# Designing a minibinder for a Corynebacterium DnaB-like helicase N-terminal domain-containing protein

Target sequence: MEDAQPYELQDEDVSPEALLIAALMRTRDMRRVENIARKLTAADFYNISCAAIFATMRDQIAQGRPCDAASIRSALRAQGEQSGIQLADVDPLITTLIGLNATDFLLESYASEVASLSYRRQFMRMADRLAQIAATASEDDLYDLLIKEGKAQRKTWDRYRELHAQPQEKGGQ

Starting binder sequence: MSAEEEFSALLQEFADLMNRFLDAIEEFDESDEDSDEFDEELPSLAKEILSALDKILDFSFNNSDFREELAEYR

Structure prediction before any mutation:
């Protein structure tokens, strides 16, 4: 049985996903937070806890509510099991995130890294599917698959580019 | 060139080819006429796409760190 401690975040304590979540909780300029929340979804996160926290952040923003650590803690606890995080894990997760050395100056840089990793994961899954089908599919089936997968890849690539259109960290470059 | 830079270049090549293929498909859908361009361009682009894909997969197999990293992020 997994420990109630948020060991997944500790195993990834310098991961860009955890740093992004921590930075989002610290960033006072809500326009920056809202911009990131429009461009990423929970599906862009590999870590299940980070994905759940980010989904809660998006819900808070949609309701006009704050995304600081205390507000996110309260929202996660209010959702109970529907949050995707067991109640006993909420306080350890928030405590671990608060302890990370994340800085709000690098918010967009963390988001760009999360988007890049998400894009690479989705691309490699697509590449595996295409390679398997290409070996045996008729040409007509291959074209249909390329069209379908290409449209999905284009959307993922466009979102990735939007986050990297200004890859410089303001004040950090 | 670093392995990360090489991988990114391969991804860009694939993305560019896929965008050209999709653009050609959209141009064909807007035309009711048989086009010599369609008869030559789409099969050629599909072959280039599969070749670019093979390069990416070969790169992944030859660079075990990239394969392990991607598996951990699934």
């Amino acid at each position: 049985m997994e420990d109630a401690q948020p060991y997944e975040l500790q195993d990834e304590d310098v991961s860009p996903e955890a740093l992004l979540i921590a930075a989002l909780m610290r960033t006072r300029d809500m326009r920056r937070v809202e911009n990131i929340a429009r461009k990423l979804t929970a599906a862009d996160f590999y870590n299940i806890s980070c994905a759940a926290i980010f989904a809660t952040m998006r819900d808070q923003i949609a309701q006009g509510r704050p995304c600081d650590a205390a507000s996110i803690r309260s929202a996660l606890r209010a959702q109970g099991e529907q949050s995707g995080i067991q109640l006993a894990d909420v306080d350890p997760l928030i405590t671990t995130l608060i302890g990370l050395n994340a800085t709000d100056f690098l918010l967009e840089s963390y988001a760009s890294e999360v988007a890049s990793l998400s894009y690479r994961r989705q691309f490699m899954r697509m590449a595996d599917r295409l390679a398997q089908i290409a070996a045996t599919a008729s040409e007509d089936d291959l074209y249909d698959l390329l069209i379908k997968e290409g449209k999905a890849q284009r959307k993922t690539w466009d979102r990735y580019r939007e986050l990297h259109a200004q890859p410089q960290e303001k004040g950090g470059q | 060139m670093s392995a990360e830079e090489e991988f990114s270049a391969l991804l860009q090549e694939f993305a560019d080819l896929m965008n050209r293929f999709l653009d050609a498909i959209e141009e064909f859908d807007e035309s009711d006429e048989d086009s010599d361009e369609f008869d030559e361009e789409l099969p050629s682009l599909a072959k280039e796409i599969l070749s670019a894909l093979d390069k990416i997969l070969d790169f992944s197999f030859n660079n075990s760190d990239f394969r392990e990293e991607l598996a951990e992020y699934r």

All structures and binding effects described here were computed, not measured, and could be mistaken.

## Step 1: F7R + F14W + L53K

For F7R + F14W + L53K, the predicted binding verdict was unfavorable. Neither the starting binder nor this variant could be placed reliably on the target, so contacts offered no explanation. Chemically, the mutations put charges at two hydrophobic positions, in the binder's first and second helices, and enlarged a third.

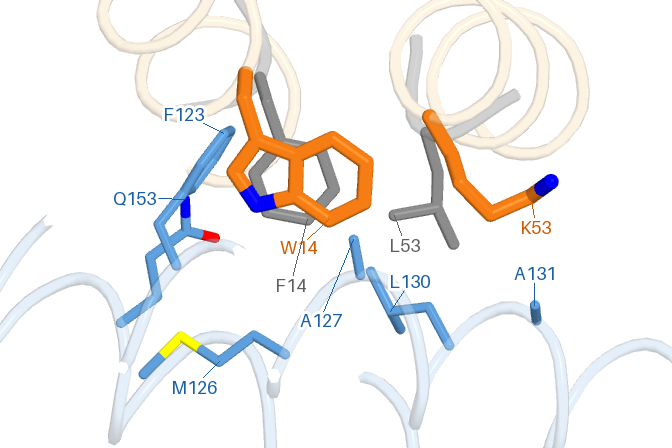
F14W and L53K near target Phe123, Leu130 and Ala131, with old side chains in gray, new ones in orange and target residues in blue. In every panel, a dashed line is a polar contact in that particular model; the text counts only contacts that most of the models share.

## Step 2: L53M + E69K

Swapping in L53M + E69K was predicted to leave a weaker binder than the start. Position 53 stayed hydrophobic but became more flexible, while position 69 in the third helix reversed its charge. The binding mode remained uncertain, and neither mutation could be singled out.

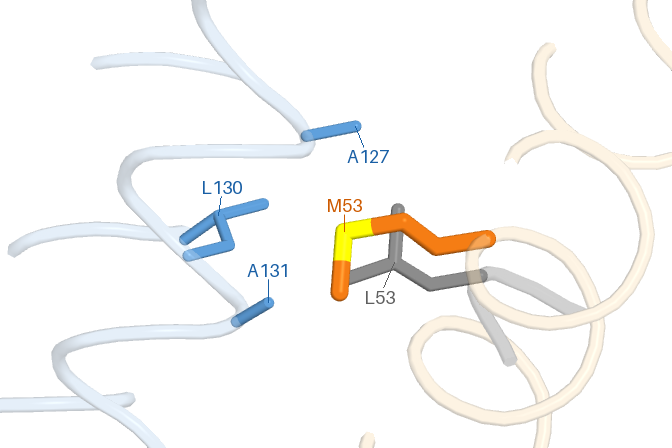
L53M beside target Ala127, Leu130 and Ala131.

## Step 3: I56L

In the I56L variant, the modelled interaction with the target was weakened. This second-helix mutation only moved the branch point of the side chain. With no dependable docking on either side of the change, the cause was unclear, and the starting sequence remained the best design so far.

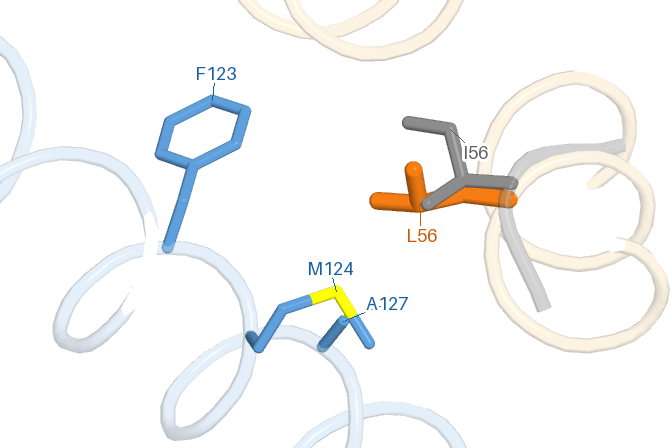
I56L beside target Phe123, Met124 and Ala127.

## Step 4: L11A + L70A

Looking at L11A + L70A, the computed verdict on binding was favorable, and both mutations were carried forward. The binder now settled into a defined position. Its Ala11, in the first helix, lay against target Tyr119 and Phe123, while its Ala70, in the third, grazed target Arg121. Removing bulk may have let the helices approach the target, though this step could not show which truncation mattered.

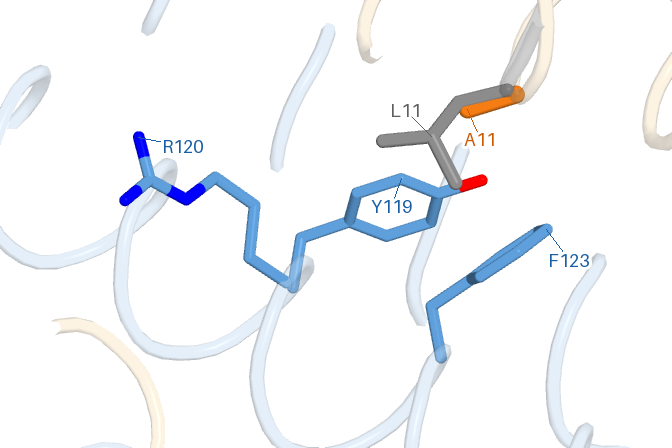
L11A beside target Tyr119, Arg120 and Phe123.

## Step 5: N19F + R74Q

Introducing N19F + R74Q gave a stronger predicted binder, which became the best design so far. In the binder's first helix, Asn19 had hydrogen-bonded to target Arg154, whereas Phe19 rested against target Gln153, Arg154 and Trp157. An aromatic ring can cover both a tryptophan and the aliphatic stems of long polar residues, which may have helped.

The binder's terminal residue 74 had no lasting contact as either arginine or glutamine, but its lost charge could also have contributed. Elsewhere, binder Met18 reached target Glu149, and binder Leu53 reached target Ala131.

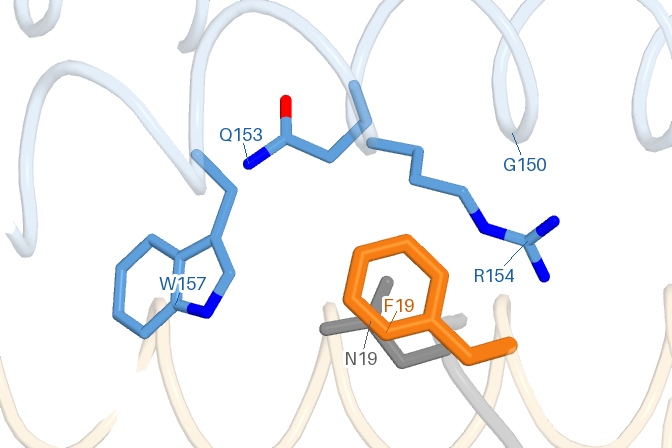
N19F beside target Gln153, Arg154 and Trp157.

## Step 6: A11G + A71G

With A11G + A71G, the predicted interaction was weakened, and the pair was dropped. Binder Gly11 kept only a faint touch on target Phe123, where alanine had sat firmly. Gly71, in the third helix, replaced a light contact with target Tyr46 by a backbone hydrogen bond.

Further backbone bonds formed to target Arg120 and Arg121, but the binder lost packing against target Tyr143, Gln153 and Trp157. Glycine tends to loosen helices, a possible cost at either site.

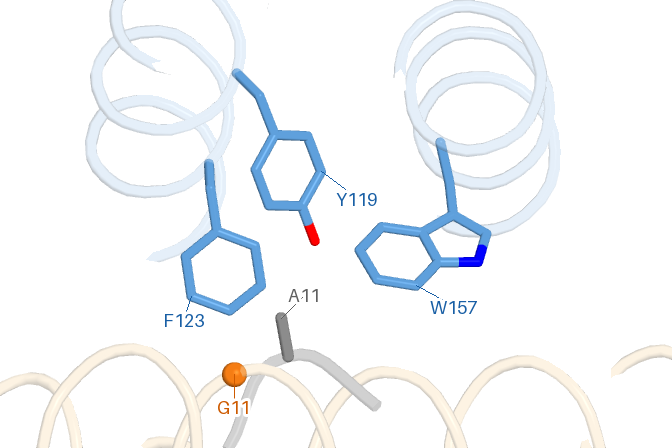
A11G beside target Tyr119, Phe123 and Trp157.

## Step 7: L42I

For L42I, the modelled binding verdict was favorable, and the mutation was kept. In the binder's second helix, Ile42 actually made less contact with target Tyr143 than leucine had, while binder Ala46 came to rest on that ring. Binder Phe14 and Ile49 lost their respective contacts with target Leu130 and Leu146. The branched side chain may have reseated the helix, but the contacts did not clearly explain the gain.

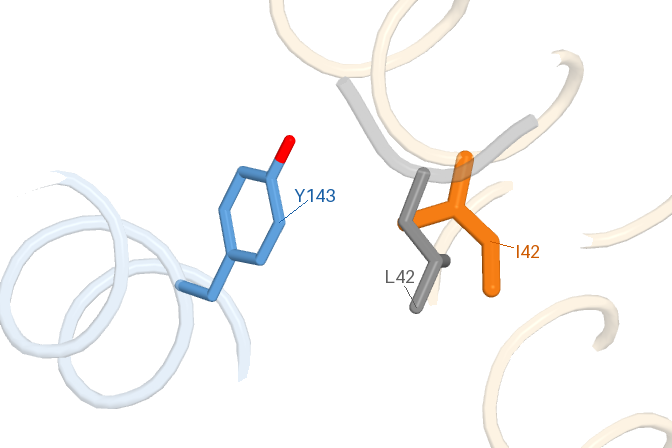
L42I beside target Tyr143.

## Step 8: L53E + I56V

Swapping in L53E + I56V left a binder expected to hold the target more weakly, so neither was retained. Binder Leu53 had covered target Ala127, Leu130 and Ala131. Glu53 kept the latter two and hydrogen-bonded to the backbone of Ala131. Binder Val56 still met target Phe123 but exchanged Met124 for Ala127.

Burying a carboxylate on this nonpolar patch probably cost more than the hydrogen bond returned, although the smaller valine could have shared the blame.

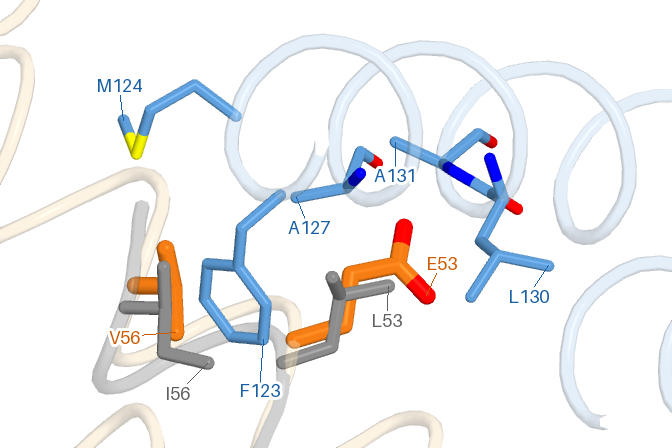
L53E and I56V beside target Phe123, Met124, Ala127, Leu130 and Ala131.

## Step 9: E4P + A15N + E72K

In the E4P + A15N + E72K variant, the computed interaction was strengthened, and all three mutations went forward. Near the start of the first helix, Pro4 removed a binder glutamate that had sat close to the like-charged target Glu113. Binder Ala15 had only brushed target Gln153, while Asn15 hydrogen-bonded to both Gln153 and Tyr119. In the binder's tail, Lys72 lightly met target Tyr46, where glutamate had made no persistent contact.

Binder Glu26 also gained a salt bridge to target Arg154. Relieved repulsion and better polar pairing were both plausible causes, but the mutations were not separated.

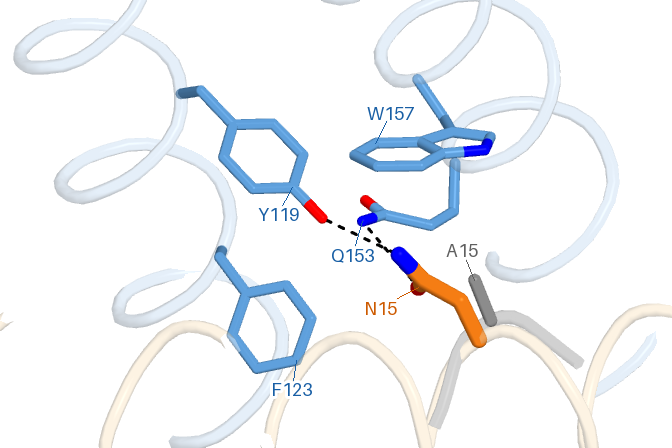
A15N beside target Tyr119, Gln153 and Trp157.

## Step 10: F7W + L57H + R67Q

Looking at F7W + L57H + R67Q, the predicted verdict was neutral, and the best design so far stood. Binder Trp7 kept the contacts of Phe7 with target Arg120 and Phe123 but traded Tyr119 for Met124. In the second helix, His57 stayed on target Ala127 and added a hydrogen bond to Asp128. In the third, Gln67 leaned on target Arg120, giving up the arginine's contact with Met124 and salt bridge to Asp128. Gains and losses may have cancelled.

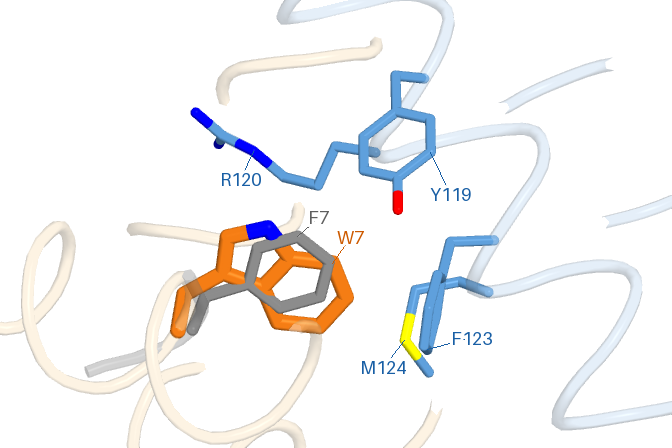
F7W beside target Tyr119, Arg120, Phe123 and Met124.

## Step 11: Q12D + A70L

Introducing Q12D + A70L produced a stronger binder in the prediction, and it became the best design so far. Binder Asp12, in the first helix, skimmed target Trp157, where glutamine had no stable partner. Binder Ala70 had contacted target Arg120 and formed a backbone hydrogen bond to Arg121; the restored leucine lay against both arginines, presumably along their nonpolar stems.

Binder Phe66 gained target Met124, while binder Arg67 lost that contact and its salt bridge to target Asp128. The return of Leu70 hinted that the benefit in step 4 had come from Ala11.

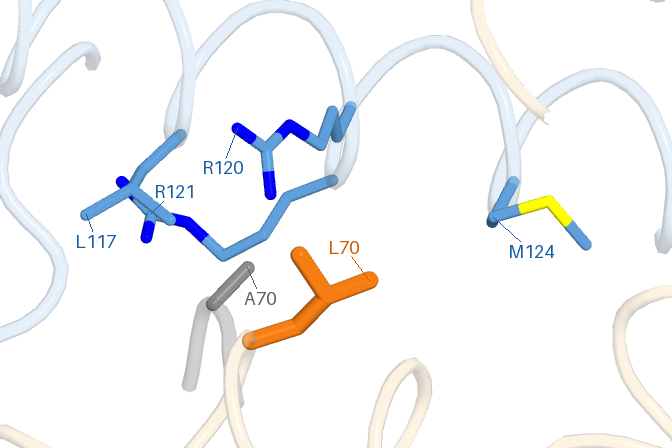
A70L beside target Leu117, Arg120, Arg121 and Met124.

## Step 12: L57H + L70A

With L57H + L70A, the modelled interaction was weakened, and both were discarded. Binder His57 replaced leucine's packing against target Ala127 with a hydrogen bond to its backbone and a contact with Ala131. Binder Ala70 held target Arg120 but lost Arg121, and binder Phe66 came away from target Met124.

Since His57 had been part of a neutral set in step 10, the shorter residue 70 was the likelier cause, though it was not tested alone.

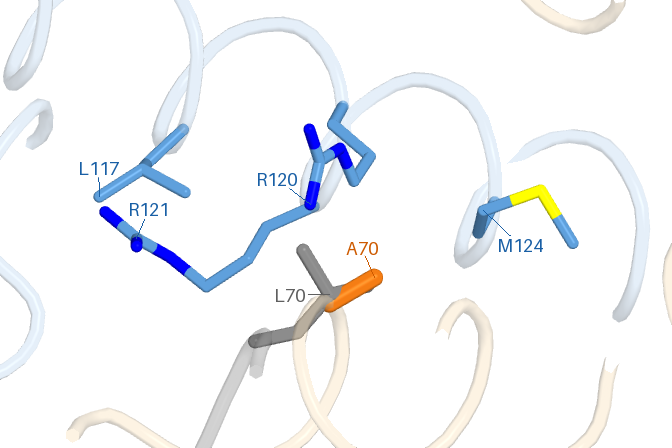
L70A beside target Leu117, Arg120, Arg121 and Met124.

## Step 13: P4V + F19N

For P4V + F19N, the computed binding verdict was neutral, and the pair was not adopted. Binder Val4 pressed on target Arg120, which proline had only grazed. Binder Asn19 gave up the ring's contacts with target Gln153, Arg154 and Trp157 and regained its hydrogen bond to Arg154.

Binder Asp12 and Asn15 settled against target Trp157, perhaps compensating. Phe19 therefore did not appear indispensable in this background.

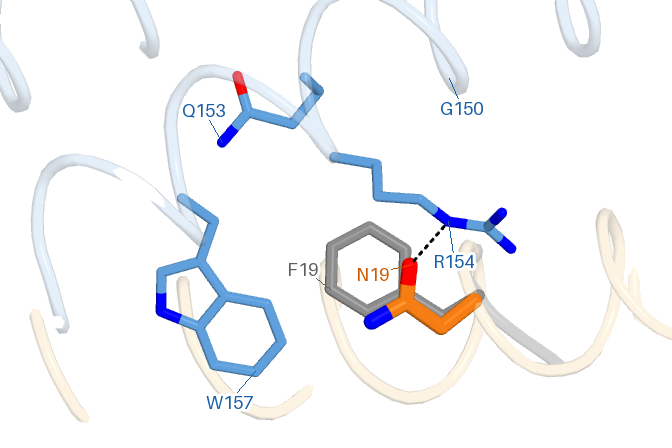
F19N beside target Gln153, Arg154 and Trp157.

## Step 14: D16A

Swapping in D16A left an equally good predicted binder, so the best design so far was unchanged. This first-helix position had no sustained target contact as either residue, which probably explained its tolerance. Binder Leu50 lost touch with target Leu142 without evident cost.

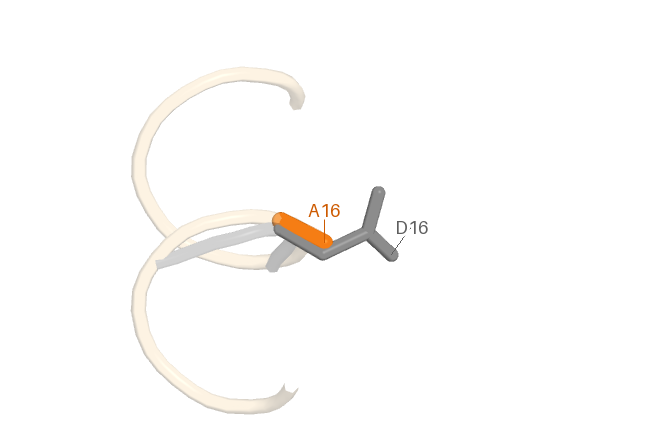
D16A, with no target residue near enough to be drawn.

## Step 15: A11G

In the A11G variant, the predicted interaction was preserved, and Ala11 stayed. Contact between binder residue 11 and target Phe123 thinned again, while binder Tyr73 gained hydrogen bonds to the backbone of target Asp13 and Val14. The alanine's methyl group thus seemed dispensable. The loss in step 6 may have come from A71G, the paired glycines or the earlier background.

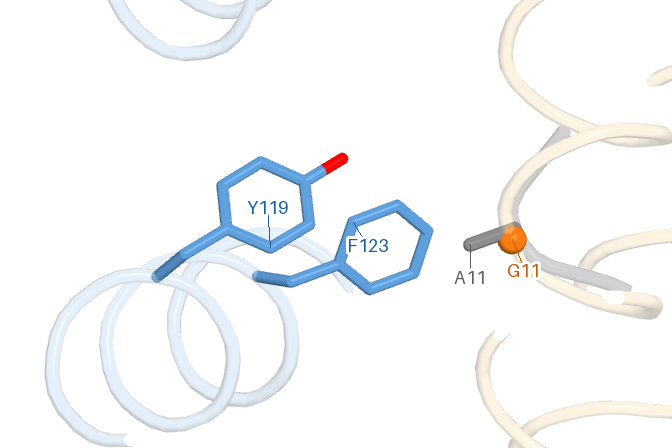
A11G beside target Tyr119 and Phe123.

## Step 16: I56W

Looking at I56W, the modelled verdict was unfavorable, and Ile56 was retained. Binder Trp56 kept isoleucine's contacts with target Phe123 and Met124, reached Ala127 and hydrogen-bonded to Asp128.

Its neighbors were rearranged, however. Binder Leu57 moved from target Ala127 to Ala131, Arg67 replaced Phe66 against target Met124, and Glu69 lost a salt bridge to target Arg120, although Arg67 regained one to target Asp128. The large indole probably disturbed a surface that already fitted.

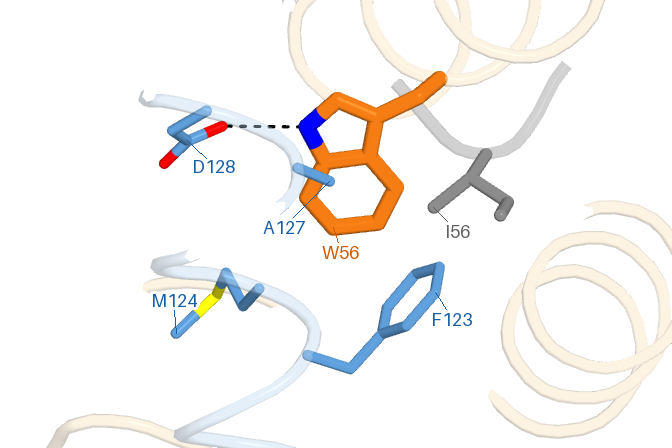
I56W beside target Phe123, Met124, Ala127 and Asp128.

## Step 17: F14I + D23K + L57A

Introducing F14I + D23K + L57A was predicted to leave a weaker binder, and the set was rejected. Binder Phe14 had spanned target Phe123, Met126 and Leu130, but Ile14 reached only Phe123. Further along the first helix, Lys23 lost the aspartate's salt bridge to target Arg154, and binder Ala57 no longer reached target Ala127. Each mutation removed a plausible source of binding, so the loss could not be assigned to one.

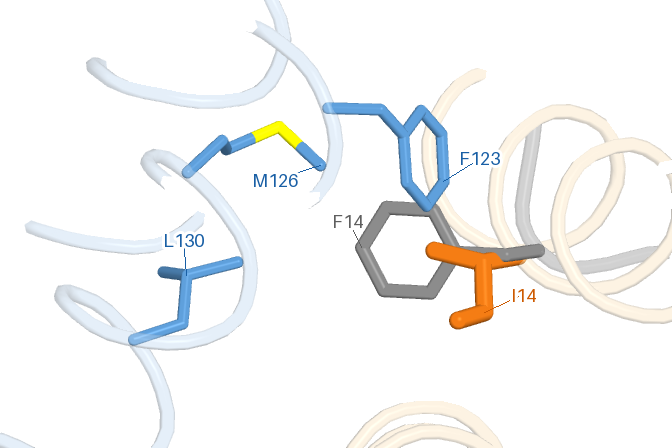
F14I beside target Phe123, Met126 and Leu130.

## Step 18: A11L

In the A11L variant, the computed interaction was greatly weakened, and alanine was kept. Binder Leu11 touched target Tyr119 as well as Phe123, yet contacts failed elsewhere: binder Phe14 with target Leu130, Glu69 with target Arg120, and Leu70 with target Arg121. Leucine probably acted as a wedge between the proteins, a reading consistent with the gain in step 4 and the tolerance of glycine in step 15.

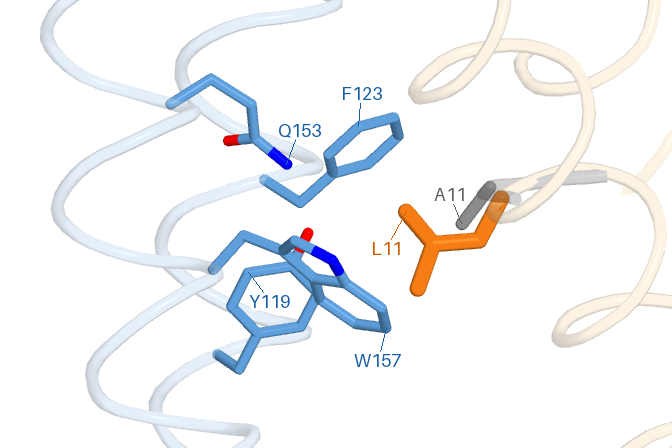
A11L beside target Tyr119, Phe123, Gln153 and Trp157.

## The final design

The best design overall came from step 11. It was predicted to bind far better than the start, with a confidently modelled interface, and carried E4P + L11A + Q12D + A15N + N19F + L42I + E72K + R74Q.

Final binder sequence: MSAPEEFSALADEFNDLMFRFLDAIEEFDESDEDSDEFDEEIPSLAKEILSALDKILDFSFNNSDFREELAKYQ

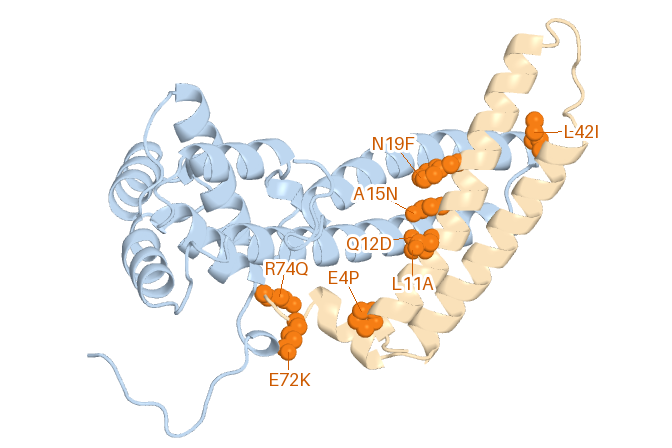
The final complex, with the target in pale blue, the binder in pale orange and side chains that differ from the start as orange spheres.

## What the predictions favored

The predictions favored a close hydrophobic fit along the target stretch from Phe123 to Ala131, supplied by binder Phe7, Phe14, Leu53, Ile56, Leu57 and Phe66. The clearest requirement was a small residue at binder position 11, facing target Phe123: alanine or glycine served, while leucine was heavily penalized. At binder position 56, isoleucine fared better than leucine or tryptophan.

A second nonpolar surface, including target Leu142, Tyr143, Leu146 and Ile147, was covered by binder Met18, Phe21, Leu22, Ile25, Phe38, Ala46 and Leu50. These were not varied, but at nearby position 42 isoleucine was preferred to leucine.

Around these surfaces, the favored design paired binder Asn15 with target Tyr119 and Gln153, and placed acidic Asp23 and Glu69 against target Arg154 and Arg120. Binder Leu70 lay along target Arg120 and Arg121, and the replaceable Phe19 covered target Trp157. In the tail, binder Lys72 formed a salt bridge with target Asp13, Tyr73 met target residues 12 to 16, and Gln74 met target Tyr46 and Asn47. Support for these choices came from modelled contacts and grouped mutations.

The predictions argued most firmly against extra bulk at binder positions 11 and 56, even when it added local contacts. More tentatively, they disfavored charge at binder position 53, smaller side chains at 14 and 70, and charge reversal at 23 or 69.